# Side-chain swaps in a minibinder for a YbaB/EbfC protein

A phenylalanine near the start of the target chain marks one end of a largely helical site, rich in methionine and other nonpolar residues. The target is a nucleoid-associated protein of the YbaB/EbfC family from Bacteroidota, and the binder is a 70-residue miniprotein with two helices. All structures and binding effects here are computed, not measured.

Target sequence: MGFFDQMKQLTDMKQKMDEVKKKLDVLEINAENDWVKVTVNGNRRIKNISILKADDTVVLEGKIQAATNEALDKAETLLQTEFASVTKGMFPNMPF

Starting binder: SPPEPGGPTAIFKMMIMEILRRVLAKYRAEKKKSNDDDDDDDDDEEEDEDIEDILLYLLEIFLEVLEWLS

Predicted complex (target, then binder):
């Protein structure tokens, strides 16, 4: 395998990963409970936190934490799925 | 938190390690050839530059993906 083939393989890998990253940047993932709605993107960035009901500060803090962690868990699963799909296509003989 | 076995970070590490191992093996083979043959030549220098370019590009991709997955 020569230099040109190796550079092309790396360039193709980078292009596919960039495409997945751009796709995930614009996807919205929501998690909601009765007090809070959190929106993140597929790259685990928080885009919005909406407080639907505000009362006891300690309860509100717990509701924010729960919705945020749920949204981030969903984003992590999506990222793992998309990344595994890209890498499997590049190395089809790998058990993933 | 630490990545799970078989997660995306582990798959990426395996992929990068295999590519790096292949590039390093090629570099070591070319360096051994250069030491054994002093009257050579533009091909050896060109291969060293090619390997360095591949390593720098691989490092760039690795750092970008680490930032992305972290």
């Amino acid at each position: 395998m020569g230099f040109f083939d190796q550079m092309k393989q790396l360039t193709d890998m980078k292009q596919k990963m960039d495409e997945v990253k751009k796709k995930l940047d614009v996807l919205e993932i929501n998690a909601e409970n009765d007090w809070v709605k959190v929106t993140v993107n597929g790259n685990r960035r928080i885009k919005n936190i909406s407080i639907l009901k505000a009362d006891d500060t300690v309860v509100l803090e717990g509701k924010i934490q729960a919705a945020t962690n749920e949204a981030l868990d969903k984003a992590e699963t999506l990222l793992q799925t998309e990344f595994a799909s890209v890498t499997k296509g590049m190395f089809p003989n790998m058990p993933f | 938190s630490p990545p799970e076995p078989g997660g995306p970070t582990a798959i990426f590490k395996m992929m990068i390690m295999e590519i790096l191992r292949r590039v390093l093996a090629k570099y070591r083979a070319e360096k051994k050839k250069s030491n054994d043959d002093d009257d050579d030549d533009d091909d050896d220098e060109e291969e060293d530059e090619d390997i360095e370019d591949i390593l720098l590009y691989l490092l760039e991709i690795f750092l970008e993906v680490l930032e992305w997955l972290s």

In the starting model, the binder's first helix lies mainly against the target's Phe83, Phe91 and their neighbors. Its second helix runs from the target's Phe3, past Leu10 and Lys14, to Asn43 and Arg44. Each round makes one or more swaps in the running best, initially this design.

## Round 1: Pro8 to Glu, Ile54 to Val, Ile61 to Val

This variant's affinity is estimated to be lower than that of the running best. Originally, Pro8 rests on the target's Gln80 and Phe83, Ile54 on its Phe3, Gln6 and Met7, and Ile61 on its Leu10, Met13 and Lys14. Adding a charge and trimming both isoleucines could weaken this packing, but the variant cannot be placed reliably, and no single swap can be blamed.

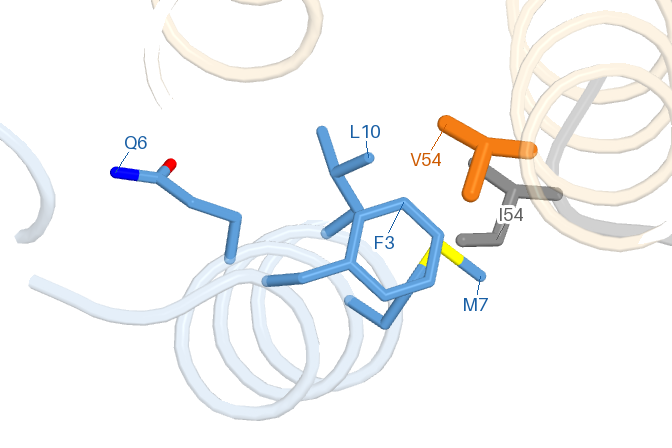
Ile54 to Val near the target's Phe3, Gln6, Met7 and Leu10, with the old side chain gray, the new one orange and target residues blue. These views use one predicted model apiece and draw its polar contacts as dashes; only those that persist from model to model count as bonds in the text.

## Round 2: Pro8 to His, Ile11 to Tyr, Glu64 to Leu

Here the swaps lower predicted binding sharply. Pro8 and Ile11, which touches the target's Phe96, give way to larger, more polar rings, and leucine cannot keep Glu64's salt bridge to the target's Lys14. The modelled pose is too uncertain to show which change matters.

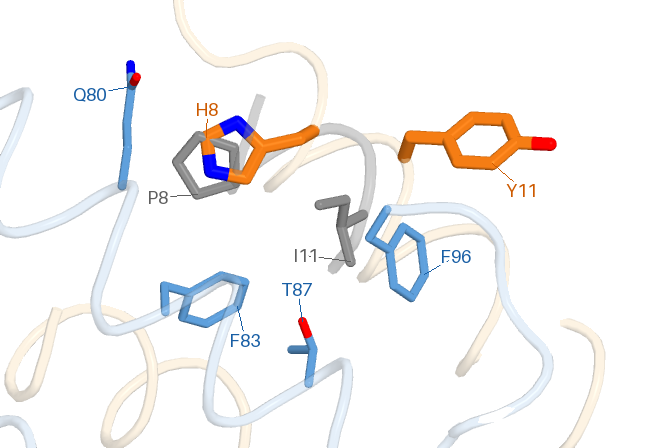
Ile11 to Tyr and Pro8 to His, laid onto the earlier pose beside the target's Gln80, Phe83, Thr87 and Phe96.

## Round 3: Met15 to Leu, Ile54 to Ala, Tyr57 to Leu

When these swaps enter the running best, predicted binding declines. Met15 had been lying against the target's Met13, Thr87 and Phe91, and Tyr57 across its Met7, Leu10, Thr11 and Lys14. Shrinking Tyr57 and Ile54 together may strip too much from the second helix, though there is no dependable pose to check.

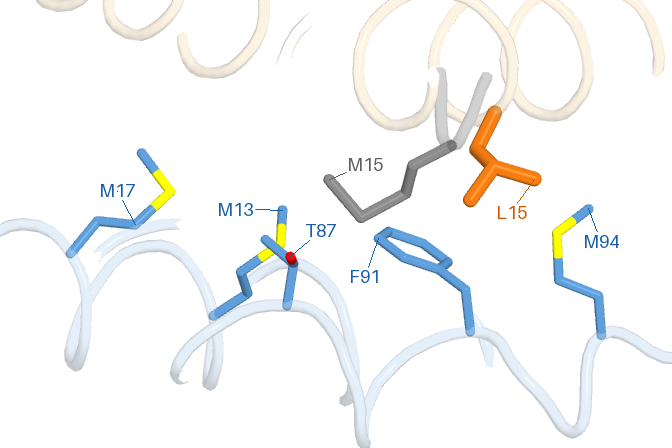
Met15 to Leu among the target's Met13, Met17, Thr87, Phe91 and Met94.

## Round 4: Asp50 to Ser

Following this swap, computed binding is essentially unaltered. Serine touches the target's Phe3 just as aspartate does, which suggests the charge contributes little here. The starting design remains the running best.

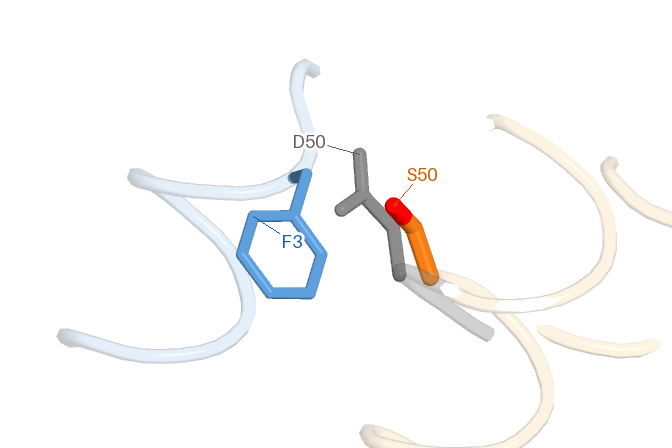
Asp50 to Ser beside the target's Phe3.

## Round 5: Gly7 to Thr

Relative to the running best, Gly7 to Thr gives a better predicted binder, and the swap is kept. Neither residue has a persistent contact with the target, although the binder's Val65 now reaches the target's Met17. Threonine may restrain the loop leading into the first helix, but the contacts alone do not explain the gain.

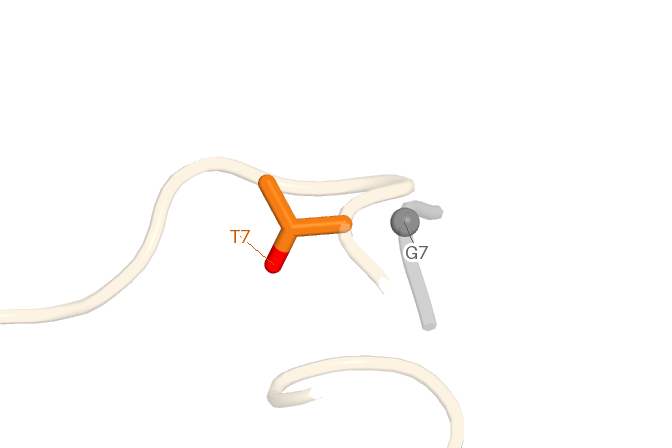
Gly7 to Thr, with no target residue close enough to draw.

## Round 6: Lys26 to Ala

Lys26 to Ala makes predicted binding stronger and is carried forward. The lysine only grazes the target's Met1 and Gln6, whereas alanine sits against its Phe3. The binder's Tyr27 also meets that ring, and Val23 reaches the target's Gln6. Some packing by the binder's Phe12, Ile54 and Tyr57 is lost, but removing a long, charged side chain seems to let the first helix settle closer.

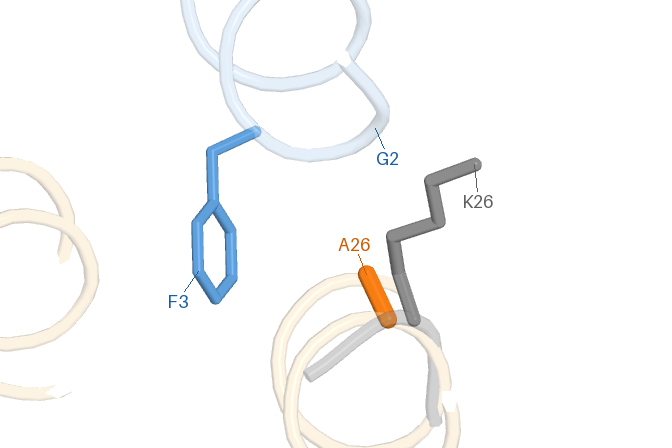
Lys26 to Ala near the target's Gly2 and Phe3, with the old binder laid onto the new pose.

## Round 7: Tyr27 to Ser

The Tyr27 to Ser variant's affinity is estimated to fall below that of the running best. Serine loses the tyrosine's contact with the target's Phe3, and the binder's Ala26 and Val23 lose their contacts too. The binder's Ile54 returns to that ring, but apparently cannot make up for the aromatic partner.

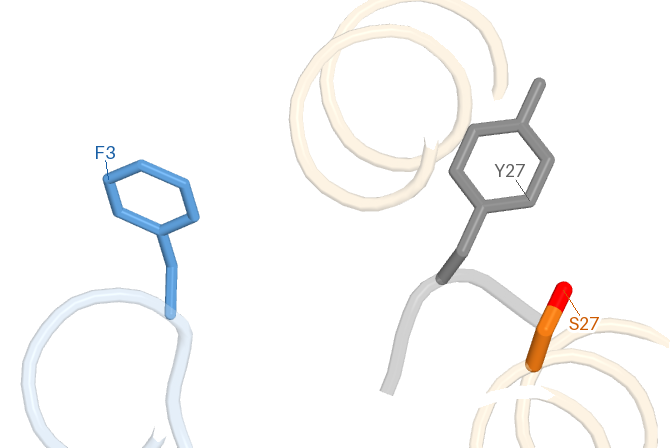
Tyr27 to Ser beside the target's Phe3.

## Round 8: Glu18 to Lys

Here the charge reversal lowers predicted binding substantially. Glutamate lies against the target's Phe91, while lysine finds no lasting partner. The pose shifts, bringing the binder's Thr9 to the target's Gln80 but parting Met15 from the target's Met13. No salt bridge of Glu18 to the target is at stake, so the contacts only partly explain the size of the loss.

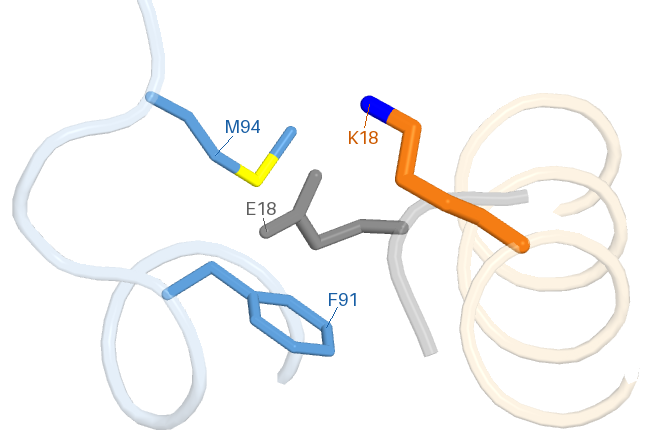
Glu18 to Lys near the target's Phe91 and Met94.

## Round 9: Met15 to Leu

When Met15 to Leu is introduced alone, predicted binding holds steady. Leucine keeps the contacts with the target's Met13, Thr87 and Phe91, giving up only Phe96. A similarly bulky nonpolar residue seems to serve, which points toward the other swaps in round 3. The running best keeps methionine.

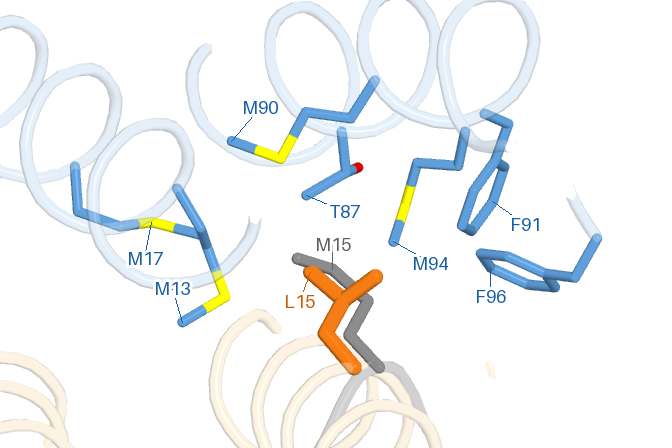
Met15 to Leu among the target's Met13, Met17, Thr87, Met90, Phe91, Met94 and Phe96.

## Round 10: Ile51 to Tyr

Following this swap, computed binding is reduced. Isoleucine nestles against the target's Phe3, but tyrosine hardly reaches it, and the binder's Tyr27 loses that ring as well. The larger, rigid side chain probably fits poorly among the residues already gathered there.

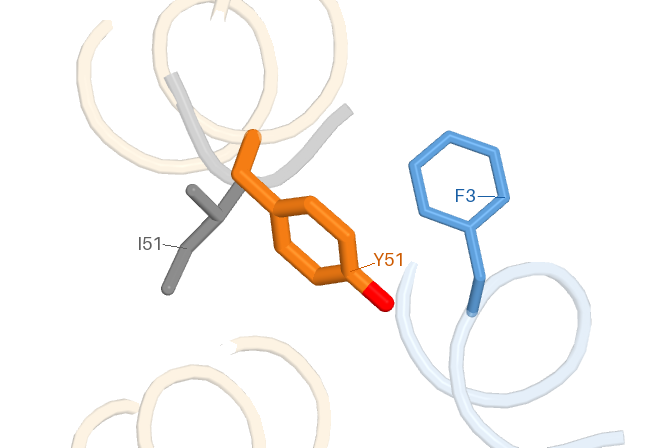
Ile51 to Tyr beside the target's Phe3.

## Round 11: Val23 to Arg

Relative to the running best, Val23 to Arg gives a much poorer predicted binder. Arginine keeps valine's contact with the target's Gln6 and adds a hydrogen bond to it, yet the binder's Ala26 and Tyr27 both come off the target's Phe3. The long side chain likely props the helix away, costing more than the hydrogen bond returns.

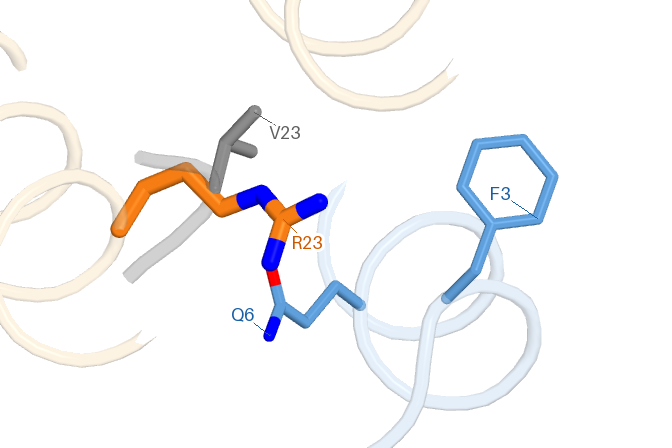
Val23 to Arg near the target's Phe3 and Gln6.

## Round 12: Met15 to Ala

Met15 to Ala makes predicted binding far weaker. Alanine still touches the target's Phe91 but cannot reach its Met13, Thr87 or Phe96. Since leucine is tolerated, the position appears to need nonpolar bulk more than methionine itself.

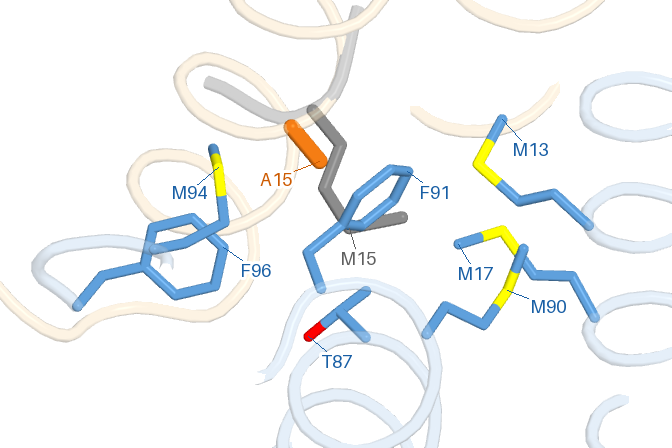
Met15 to Ala among the target's Met13, Met17, Thr87, Met90, Phe91, Met94 and Phe96.

## Round 13: Pro3 to Phe, Ile16 to Val, Ile19 to Gln

This variant's affinity is estimated to be higher than that of the running best, and all three swaps are kept. Gln19 retains isoleucine's contacts with the target's Leu10 and Met13, gives up Phe91, and hydrogen bonds to both the backbone and side chain of the target's Gln6. Val16 sits against the target's Met13, which Ile16 only brushed. The binder's position 3 has no consistent target contact before or after.

Elsewhere, the binder's Pro8 gains the target's Ala84 and Thr9 hydrogen bonds to the target's Gln80, while Ile11, Met15 and Asp50 shed some packing. Gln19 offers an appealing explanation, but no variant isolates it.

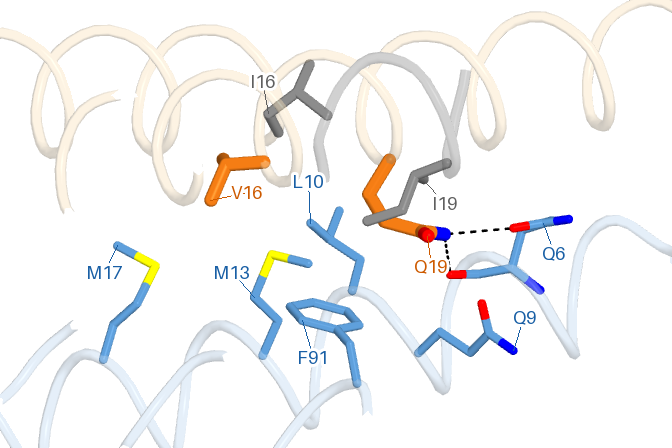
Ile19 to Gln and Ile16 to Val near the target's Gln6, Gln9, Leu10, Met13, Met17 and Phe91.

## Round 14: Ile61 to Thr

Here Ile61 to Thr lowers predicted binding steeply. Isoleucine rests on the target's Leu10, while the smaller, polar threonine touches its Lys14 instead. The binder's Ile54 and Tyr57 also slip off the target's Phe3 and Met7, respectively. Despite new contacts nearby, the second helix seems to need isoleucine's nonpolar surface to sit well.

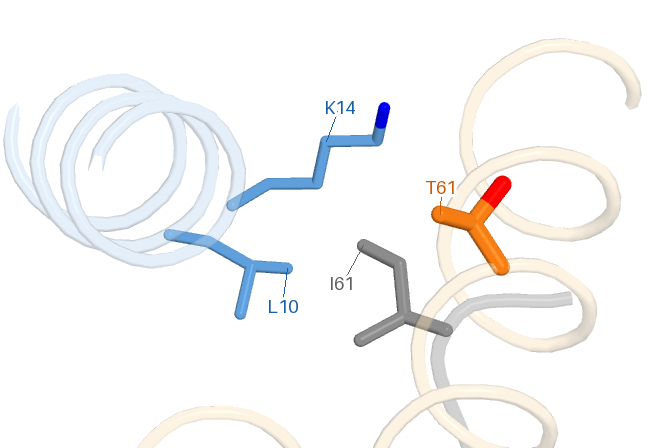
Ile61 to Thr near the target's Leu10 and Lys14.

## Round 15: Ile54 to Ala

When Ile54 to Ala is introduced alone, predicted binding declines markedly. In the running best, Ile54 touches the target's Phe3; alanine loses it and only skims the target's Met7. The swap probably leaves a gap beside the ring, consistent with the losses in rounds 1 and 3, where this residue is also shortened.

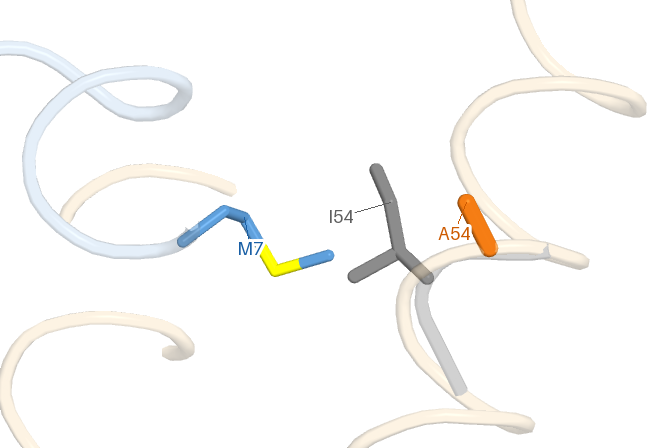
Ile54 to Ala near the target's Met7, with the old binder laid onto the new pose.

## Round 16: Trp68 to Met

Following this swap, computed binding is reduced. Methionine preserves tryptophan's packing against the target's Met17, Val20, Lys21 and Phe83, but the hydrogen bond to its Asn43 and the backbone hydrogen bond with its Arg44 disappear. Tryptophan's combination of a broad ring and a hydrogen bond donor seems to suit this partly polar end of the site.

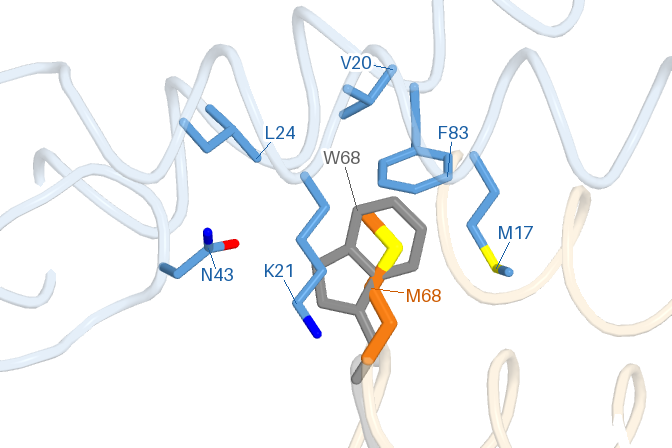
Trp68 to Met among the target's Met17, Val20, Lys21, Leu24, Asn43 and Phe83.

## Round 17: Pro8 to Ile

Relative to the running best, Pro8 to Ile gives a far poorer predicted binder. Isoleucine still meets the target's Gln80 and Phe83 but loses Ala84, and the binder's Thr9 loses its hydrogen bonds to that glutamine. A new backbone hydrogen bond between the binder's Phe3 and the target's Gln80 does not compensate. Proline may shape the start of the helix in a way that presents Thr9.

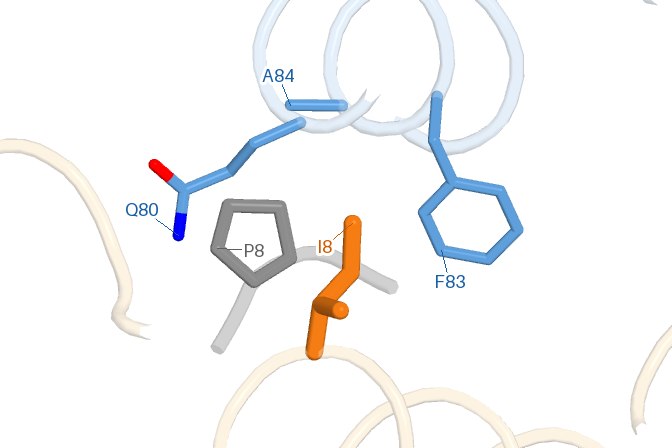
Pro8 to Ile beside the target's Gln80, Phe83 and Ala84.

## Round 18: Met15 to Leu

Met15 to Leu makes predicted binding about the same as that of the running best. In this background both side chains lie against the target's Phe91 and Met94, so leucine again seems an adequate filler. Methionine stays.

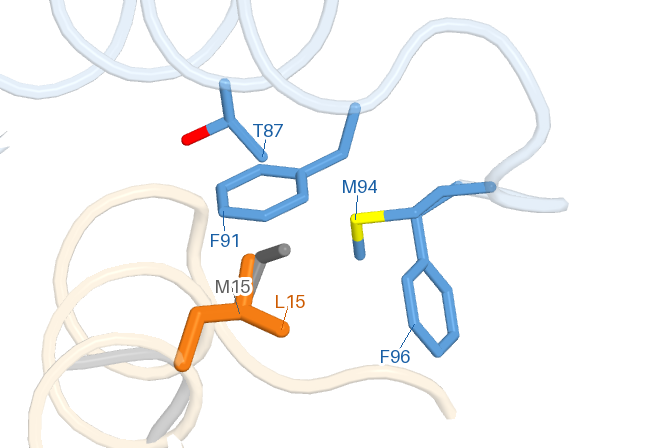
Met15 to Leu near the target's Thr87, Phe91, Met94 and Phe96.

## What the target wants from a binder

The overall best is the round 13 design, carrying Pro3 to Phe, Gly7 to Thr, Ile16 to Val, Ile19 to Gln and Lys26 to Ala. It is predicted to bind far better than the start, with a confidently modelled interface.

Final binder: SPFEPGTPTAIFKMMVMEQLRRVLAAYRAEKKKSNDDDDDDDDDEEEDEDIEDILLYLLEIFLEVLEWLS

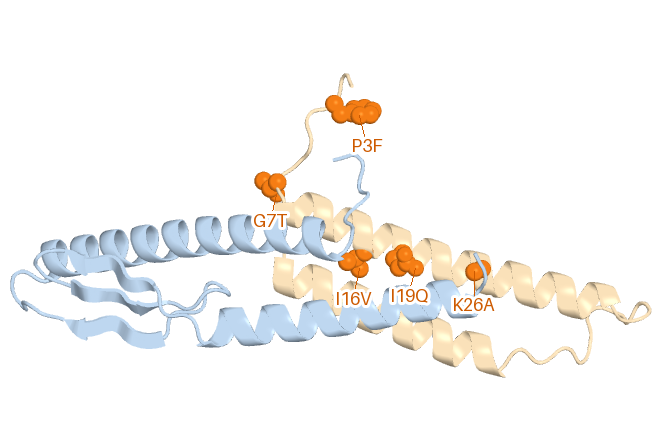
The whole final complex, with the target pale blue, the binder pale orange and side chains that differ from the start as orange spheres.

The predictions favor close nonpolar packing around the target's Phe3 and Gln6, with compact Val23 and Ala26, aromatic Tyr27 and branched Ile54 on the binder, and isoleucine over tyrosine at 51. Further along, they favor Ile61 against the target's Leu10, and methionine or leucine at binder position 15 against the target's Phe91. The binder's Pro8 and Trp68 flank the target's Phe83, and both appear to support hydrogen bonding as well as packing.

Among the polar choices, the predictions favor Thr7 over glycine and Glu18 over lysine, for reasons the contacts leave unclear. The binder's Gln19 pairs with the target's Gln6, and Glu64 with its Lys14 and Lys21, though neither is tested alone. On this evidence, avoid long, positively charged side chains at binder positions 18, 23 and 26, avoid shrinking 15, 27, 54 or 61 to small residues, and distrust a new hydrogen bond that comes at the cost of neighboring packing.